# Fitting a small binder to an S1 domain

How do you cover a patch of greasy side chains when hydroxyl groups and positive charges lie right beside it? Nonpolar groups gain from leaving water, while polar ones need a partner in exchange. That is the problem posed by this site on an S1 motif domain-containing protein from Bacteroidota.

Here is the target: MEDRDKLLKWERFCGRLRVGDRVTGRVFKHEPYGVYVDIGEDFYGIVLVPMIRKEPRIRVEEYPAIGSSVTAVILAFSPNREMEYSYVSLSMKDIDG

And here is our starting minibinder, 93 residues long: DDVEADVEIEKFGNDLFVAWVRPNEDDNEEYVIIIWLDDDGDLWVDVFDKNTGELLDDEVEVEVKILDGDAKVYEIYIRLNPRYRVVIEVELD

Computed backbone of the complex, before any changes:
Amino acid sequence: MEDRDKLLKWERFCGRLRVGDRVTGRVFKHEPYGVYVDIGEDFYGIVLVPMIRKEPRIRVEEYPAIGSSVTAVILAFSPNREMEYSYVSLSMKDIDG
Amino acid sequence: DDVEADVEIEKFGNDLFVAWVRPNEDDNEEYVIIIWLDDDGDLWVDVFDKNTGELLDDEVEVEVKILDGDAKVYEIYIRLNPRYRVVIEVELD
Repeated sequence: MEDRDKLLKWERFCGRLRVGDRVTGRVFKHEPYGVYVDIGEDFYGIVLVPMIRKEPRIRVEEYPAIGSSVTAVILAFSPNREMEYSYVSLSMKDIDG
Repeated sequence: DDVEADVEIEKFGNDLFVAWVRPNEDDNEEYVIIIWLDDDGDLWVDVFDKNTGELLDDEVEVEVKILDGDAKVYEIYIRLNPRYRVVIEVELD
């Protein structure tokens, strides 16, 4: 029951947004492999380290701060219908700045 | 000696792959493997311990084999530890 409801929510979410869309969100978690972003949806985003900026292996101290607002572009929708890894992959490299 | 691990590979655009790896369902060992091309076209393979978040530099061995240079097809061998090895094939086009 809950898995089917989550799948329906995922399909509606993906139907409202597209790869290449700009979203604004708030960083809520740091991991060495990336930052987690609350984009105001039922599903969160992840900016993997290579997508934060162009330099390899930047240090965690250089990541966007927890609580800060970021703008990013949607790279991909990562469906995981039976696992906890459903998320939106985001890029901060592909912003016009 | 070599155990094939469960691998869920996700491609993000033309230059980024992520593999979320759990070598055995009975183990708490989990890894995040990021495979990507930098602006110079150099391939990077970053392996993280998902439970600690640490980048595993000296703890892993990575070997890259170019299968097709024109189509940018690579075969990546990653020795995670003495028990587990993963082989990942990626196409970066």

None of these binders has been made or tested; structures and outcomes alike are computed.

The binder presents a face of strands. Its F12, L16, V18 and I34 cover the patch around target L48, while its W20, V32 and F48 gather at target Y33. Binder W36 and W44 meet target P56. On the polar side, binder E10 hydrogen-bonds to target S78 and Y87, and binder D46 pairs with target R57. Each round modifies the best design so far, which we call the incumbent.

## Round 1: E10->F, L16->I, W44->S

Introducing E10->F, L16->I and W44->S into the binder sharply lowers its predicted affinity. In the incumbent, E10 bonds to target hydroxyls, L16 rests on target P50 and M51, and W44 lies against target P56 and R57. The variant cannot be placed reliably, so we can only infer that losing a hydrogen-bond acceptor and a broad ring is costly.

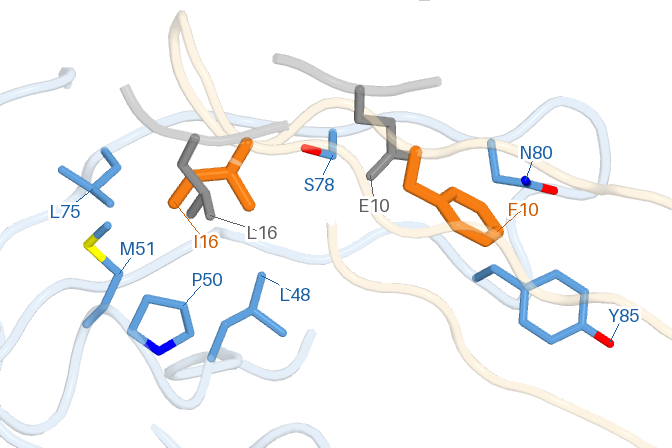
L16->I and E10->F near target P50, M51 and S78, with old side chains gray, new ones orange and target residues blue. In every panel, a dashed line is a polar contact in that particular model; a bond that most other predictions lack is treated as absent in the text.

## Round 2: E8->R, F12->W, D46->E

If we make E8->R, F12->W and D46->E, the binder is expected to bind worse. Binder R8 reaches the backbone of target S78, and W12 spreads onto target I46, V47 and M51 while hydrogen-bonding to S89. But the longer acid at binder position 46 loses its salt bridge to target R57. The added contacts apparently do not compensate.

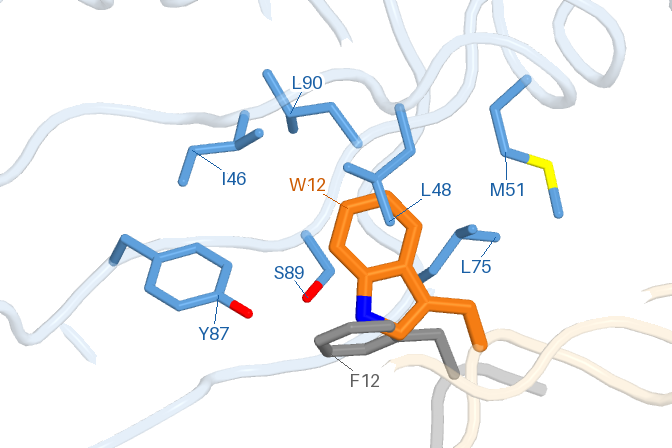
F12->W among target I46, L48, M51, L75, Y87 and S89.

## Round 3: I78->V, R83->E

With I78->V and R83->E, the modelled interaction is undermined. One change shortens a side chain in the binder's seventh strand, and the other reverses a loop charge. Neither position holds a target contact before or after, so the interface offers no explanation.

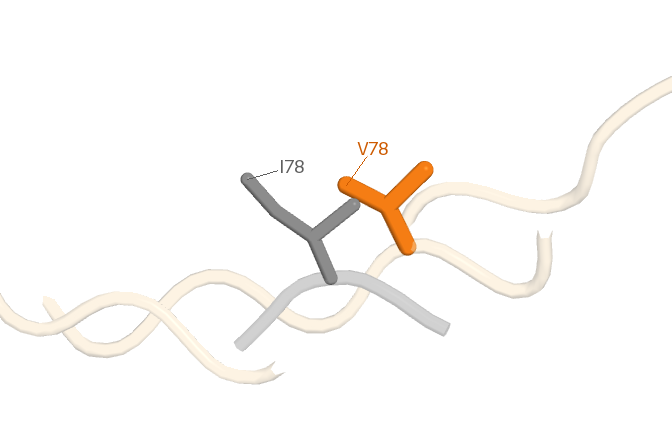
I78->V, with no target residue close enough to draw.

## Round 4: R22->Y, F48->L

For R22->Y with F48->L, the prediction reads: probably a much worse binder. Binder R22 sits in a loop without a lasting target contact, whereas F48, on the fourth strand, covers target P32 and Y33. A flat ring suits proline and tyrosine surfaces, and leucine may be a poor substitute, but we have no dependable placement to check.

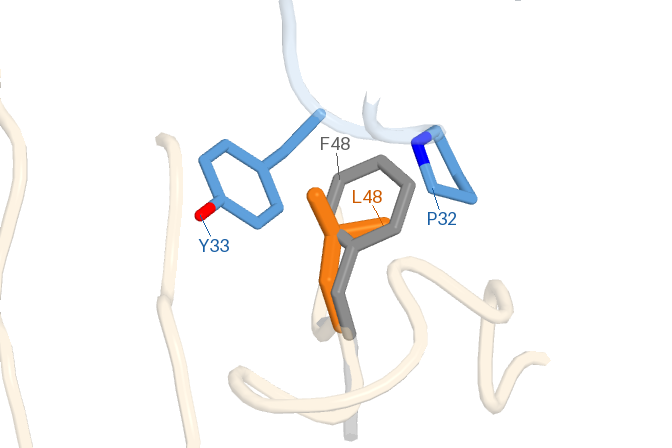
F48->L beside target P32 and Y33, with the variant laid onto the earlier pose.

## Round 5: F12->P, D46->N, E54->Q

Given F12->P, D46->N and E54->Q, predicted binding drops. Proline in the binder's first strand gains a backbone hydrogen bond to target S89, but its packing shrinks to target L48. Neutral N46 lets go of target R57, plausibly for want of a charge. Binder position 54 only grazes target P32 either way.

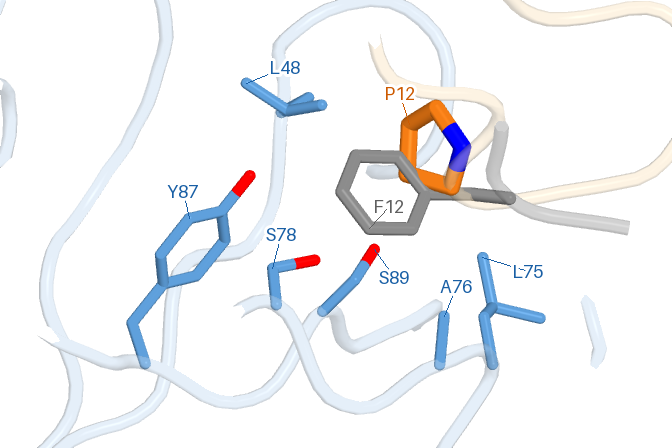
F12->P facing target L48, L75, Y87 and S89.

## Round 6: K11->M, L16->M, G53->L

For the K11->M, L16->M and G53->L variant, computed affinity falls relative to the incumbent. Binder M16 trades target M51 for L48, L53 finds target P32 and V60, and M11 finds no steady partner. The binder also shifts, and its E10 loses the hydrogen bonds to target S78 and Y87. The new nonpolar contacts may come at the expense of polar ones.

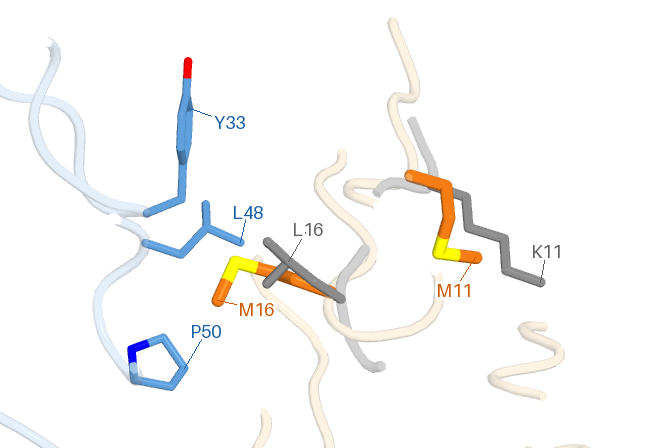
L16->M and K11->M with target Y33, L48 and P50, the old binder laid onto the new pose.

## Round 7: V32->E, E54->S

Introducing V32->E and E54->S lowers the binder's predicted affinity. Its E32, on the third strand, still lies against target Y33, but puts a charge where a nonpolar group was. Binder S54 loses a faint touch on target P32. Again the binder shifts, pulling E10 from its hydrogen bonds and F12 from target L75, which may explain the decline.

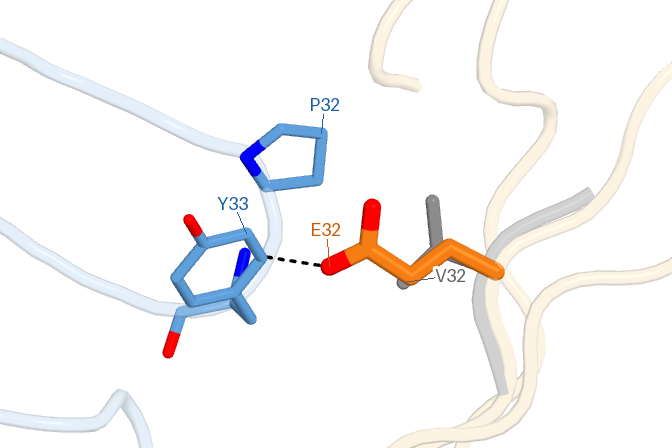
V32->E beside target P32 and Y33, the old binder laid onto the new pose.

## Round 8: D15->S, E30->D, F48->E

If we make D15->S, E30->D and F48->E, the binder is predicted to bind worse. Its original loop residues, D15 and E30, only brush target M51 and Y85, respectively. Suspicion therefore falls on replacing the ring over target P32 and Y33 with a carboxylate, though the variant's position is too uncertain to confirm this.

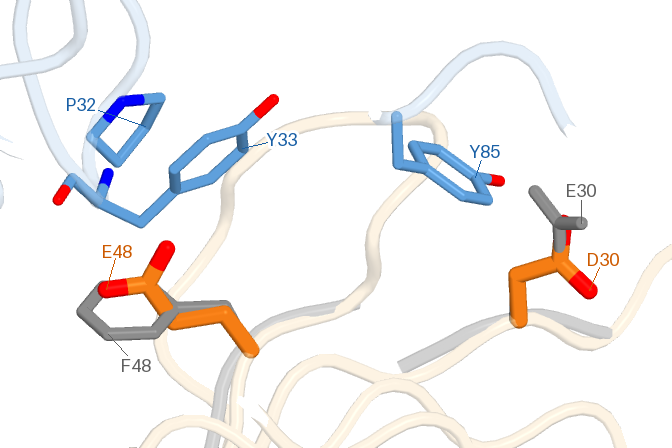
F48->E and E30->D with target P32, Y33 and Y85, the variant laid onto the earlier pose.

## Round 9: D1->G, F12->V

With D1->G and F12->V, the modelled interaction is greatly reinforced, and both changes carry forward. Binder position 1 has no steady target contact in either form. V12 gives up the ring's broad coverage, stays against target S89 and forms a backbone hydrogen bond to it. Elsewhere, binder V45 gains a backbone hydrogen bond to target R57, and L16 trades target P50 for L48.

Valine favors strands and may let the sheet seat better. Smaller size and the bond to target S89 seem insufficient alone, since proline offers those too. Nor can we separate valine's contribution from glycine's.

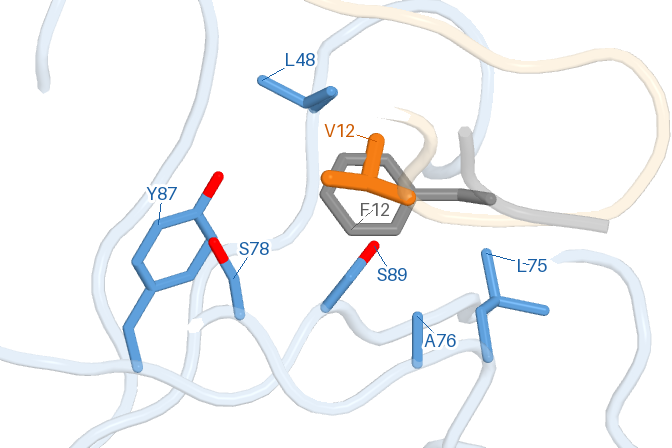
F12->V facing target L48, L75, Y87 and S89.

## Round 10: E8->L, G13->I, K50->V

For E8->L, G13->I and K50->V, the prediction reads: probably a better binder. All three join the incumbent. On the first strand, I13 supplies a side chain that settles on target L75, and V12 joins it there. In a binder loop, V50 keeps the contact with target Y33 without lysine's charge, while L8 merely skims target N80 and R81.

Hydrogen bonds to target S78 and S89 disappear, but binder W20 regains target Y87. Better nonpolar matching plausibly outweighs the losses.

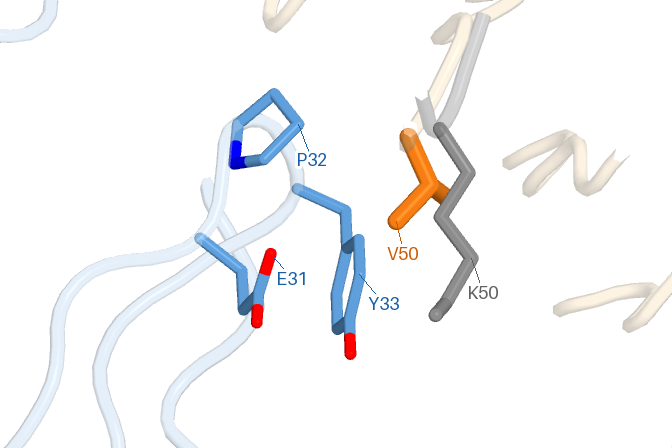
K50->V beside target E31, P32 and Y33.

## Round 11: E10->R, D46->E, D49->A

Given E10->R, D46->E and D49->A, predicted binding drops steeply. Binder R10 leaves target Y87 to bond with the backbone of target P79, and A49 loses a glancing contact with target P32. This time E46 keeps the salt bridge to target R57, but neighboring V45 loses its backbone bond. Preserving the charge pair is apparently not enough.

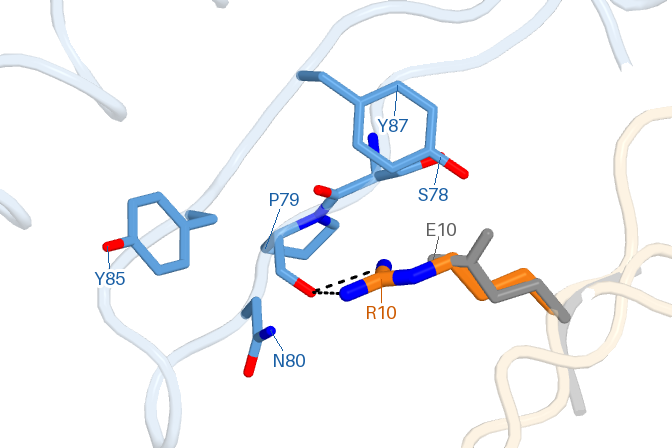
E10->R near target S78, P79 and Y87.

## Round 12: V12->I, V18->E, F48->L

For the V12->I, V18->E and F48->L variant, computed affinity falls far below the incumbent's. The binder sits differently: its I12 is off target L75, and its new leucine leaves target P32 and V49 for L48 and P50, keeping Y33. Binder E18, on the second strand, hydrogen-bonds to target Y87 and S89, yet holding a charge against target L48 may cost more than those bonds return.

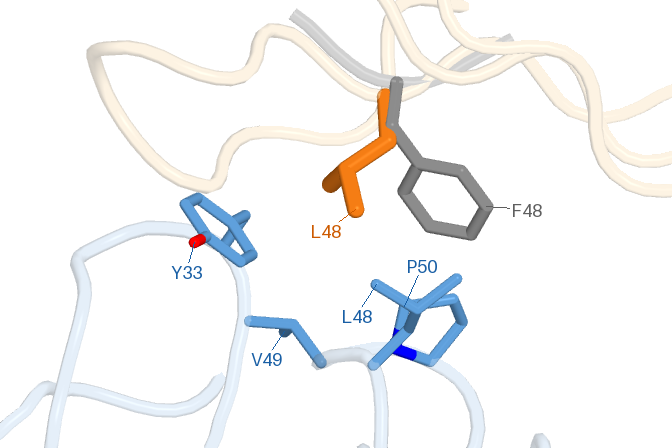
Binder F48->L with target Y33, L48, V49 and P50, the old binder laid onto the new pose.

## Round 13: I9->V, K11->P, W36->Y

Introducing I9->V, K11->P and W36->Y greatly lowers predicted affinity. Binder Y36 retains the tryptophan's partners, target P50 and P56, and binder positions 9 and 11 have no steady partners before or after. Still, the pose slides and V12 leaves target L75. Proline lacks a backbone NH and may distort the first strand, though the contacts cannot establish that.

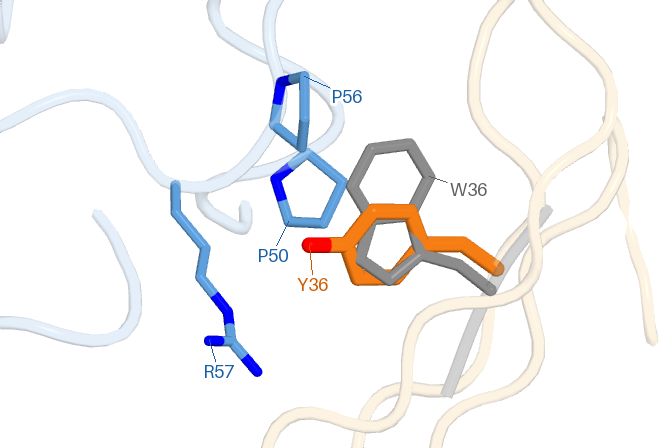
W36->Y beside target P50, P56 and R57.

## Round 14: V12->N, W44->Y, F48->Y

If we make V12->N, W44->Y and F48->Y, the binder is expected to bind far worse. Its Y48 preserves the contacts with target P32, Y33 and V49. However, polar N12 abandons target L75, the smaller Y44 keeps target P56 but misses R57, and E10 loses its bond to target Y87. Those losses seem the likelier causes.

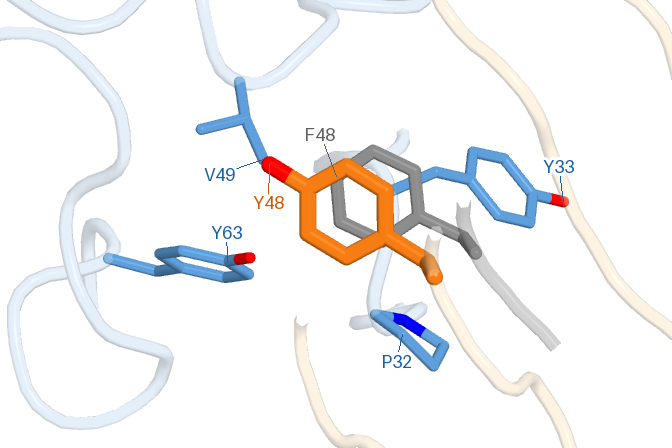
F48->Y among target P32, Y33, V49 and Y63.

## Round 15: E10->D, V62->I

With E10->D and V62->I, the modelled interaction is severely undermined. Binder D10 still hydrogen-bonds to target Y87 but no longer nestles against it. Position 62, on the binder's sixth strand, has no regular target contact either way. Glutamate's extra methylene may matter, although so small a contact difference hardly explains so large a loss.

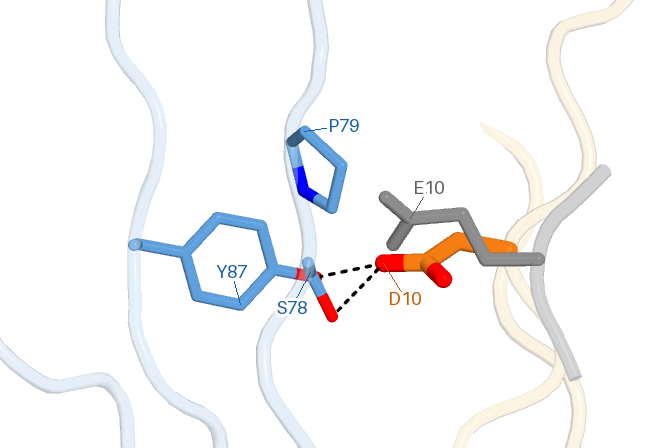
E10->D near target S78, P79 and Y87.

## Round 16: E10->H, W44->Y

Given E10->H and W44->Y, predicted binding drops. Binder H10 leans on target S78 instead of bonding to Y87. Once more Y44 misses target R57, and here that arginine also loses its backbone bond with binder V45 and its packing with D46. Tryptophan's larger ring may support this whole arrangement.

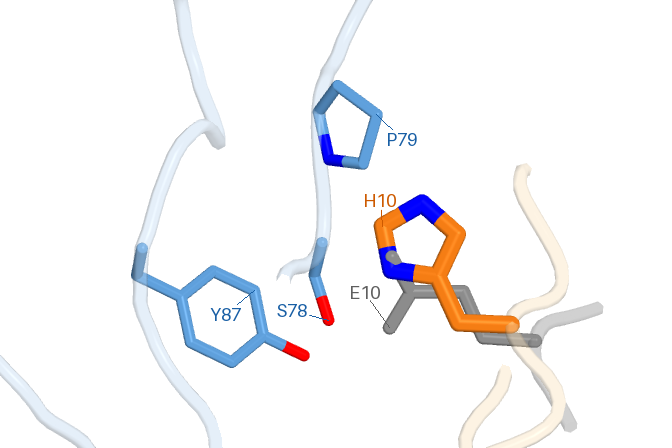
E10->H near target S78, P79 and Y87.

## Round 17: I34->M, F48->W

For the I34->M and F48->W variant, computed affinity falls sharply relative to the incumbent. On the third strand, M34 keeps target L48 and P50 and adds Y33. Binder W48 bonds to the backbone of target P32 but loses V49. Methionine's flexibility or tryptophan's bulk could be responsible; the contacts do not decide.

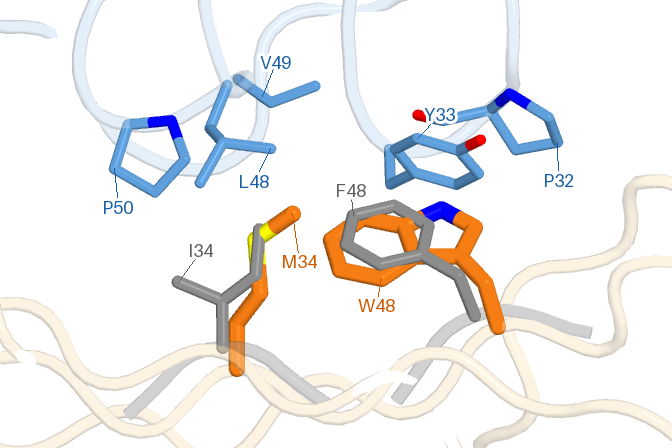
I34->M and F48->W with target P32, Y33, L48, V49 and P50.

## What this target wants

The best design comes from round 10, carrying D1->G, E8->L, F12->V, G13->I and K50->V. It is predicted to bind far better than the start, with a confidently modelled interface.

Here is its sequence: GDVEADVLIEKVINDLFVAWVRPNEDDNEEYVIIIWLDDDGDLWVDVFDVNTGELLDDEVEVEVKILDGDAKVYEIYIRLNPRYRVVIEVELD

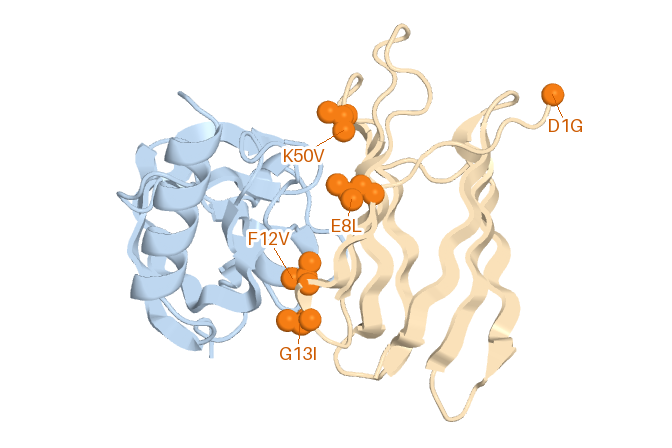
The whole final complex, target pale blue and binder pale orange, with side chains that differ from the start as orange spheres.

The predictions favor branched nonpolar side chains over the greasy patch: binder V12 and I13 on target L75, L16 on target M51, and V18 and I34 on target L48. Around target Y33, they favor the binder's W20 and F48 rings, supported by V32 and V50. Binder W36 and W44 supply broad rings for target P56.

The favored polar contacts are specific. Binder E10 has the reach to bond with target Y87 and lie against it, while target R57 is held by the binder's D46 charge, V45 backbone, and W44 and L55 side chains.

Because every round combines changes, preferences at single positions remain inferences. With that caution, the predictions favor keeping binder E10, W44, D46 and F48, even over close relatives, and avoiding proline in the first strand or acids at binder positions 18, 32 and 48.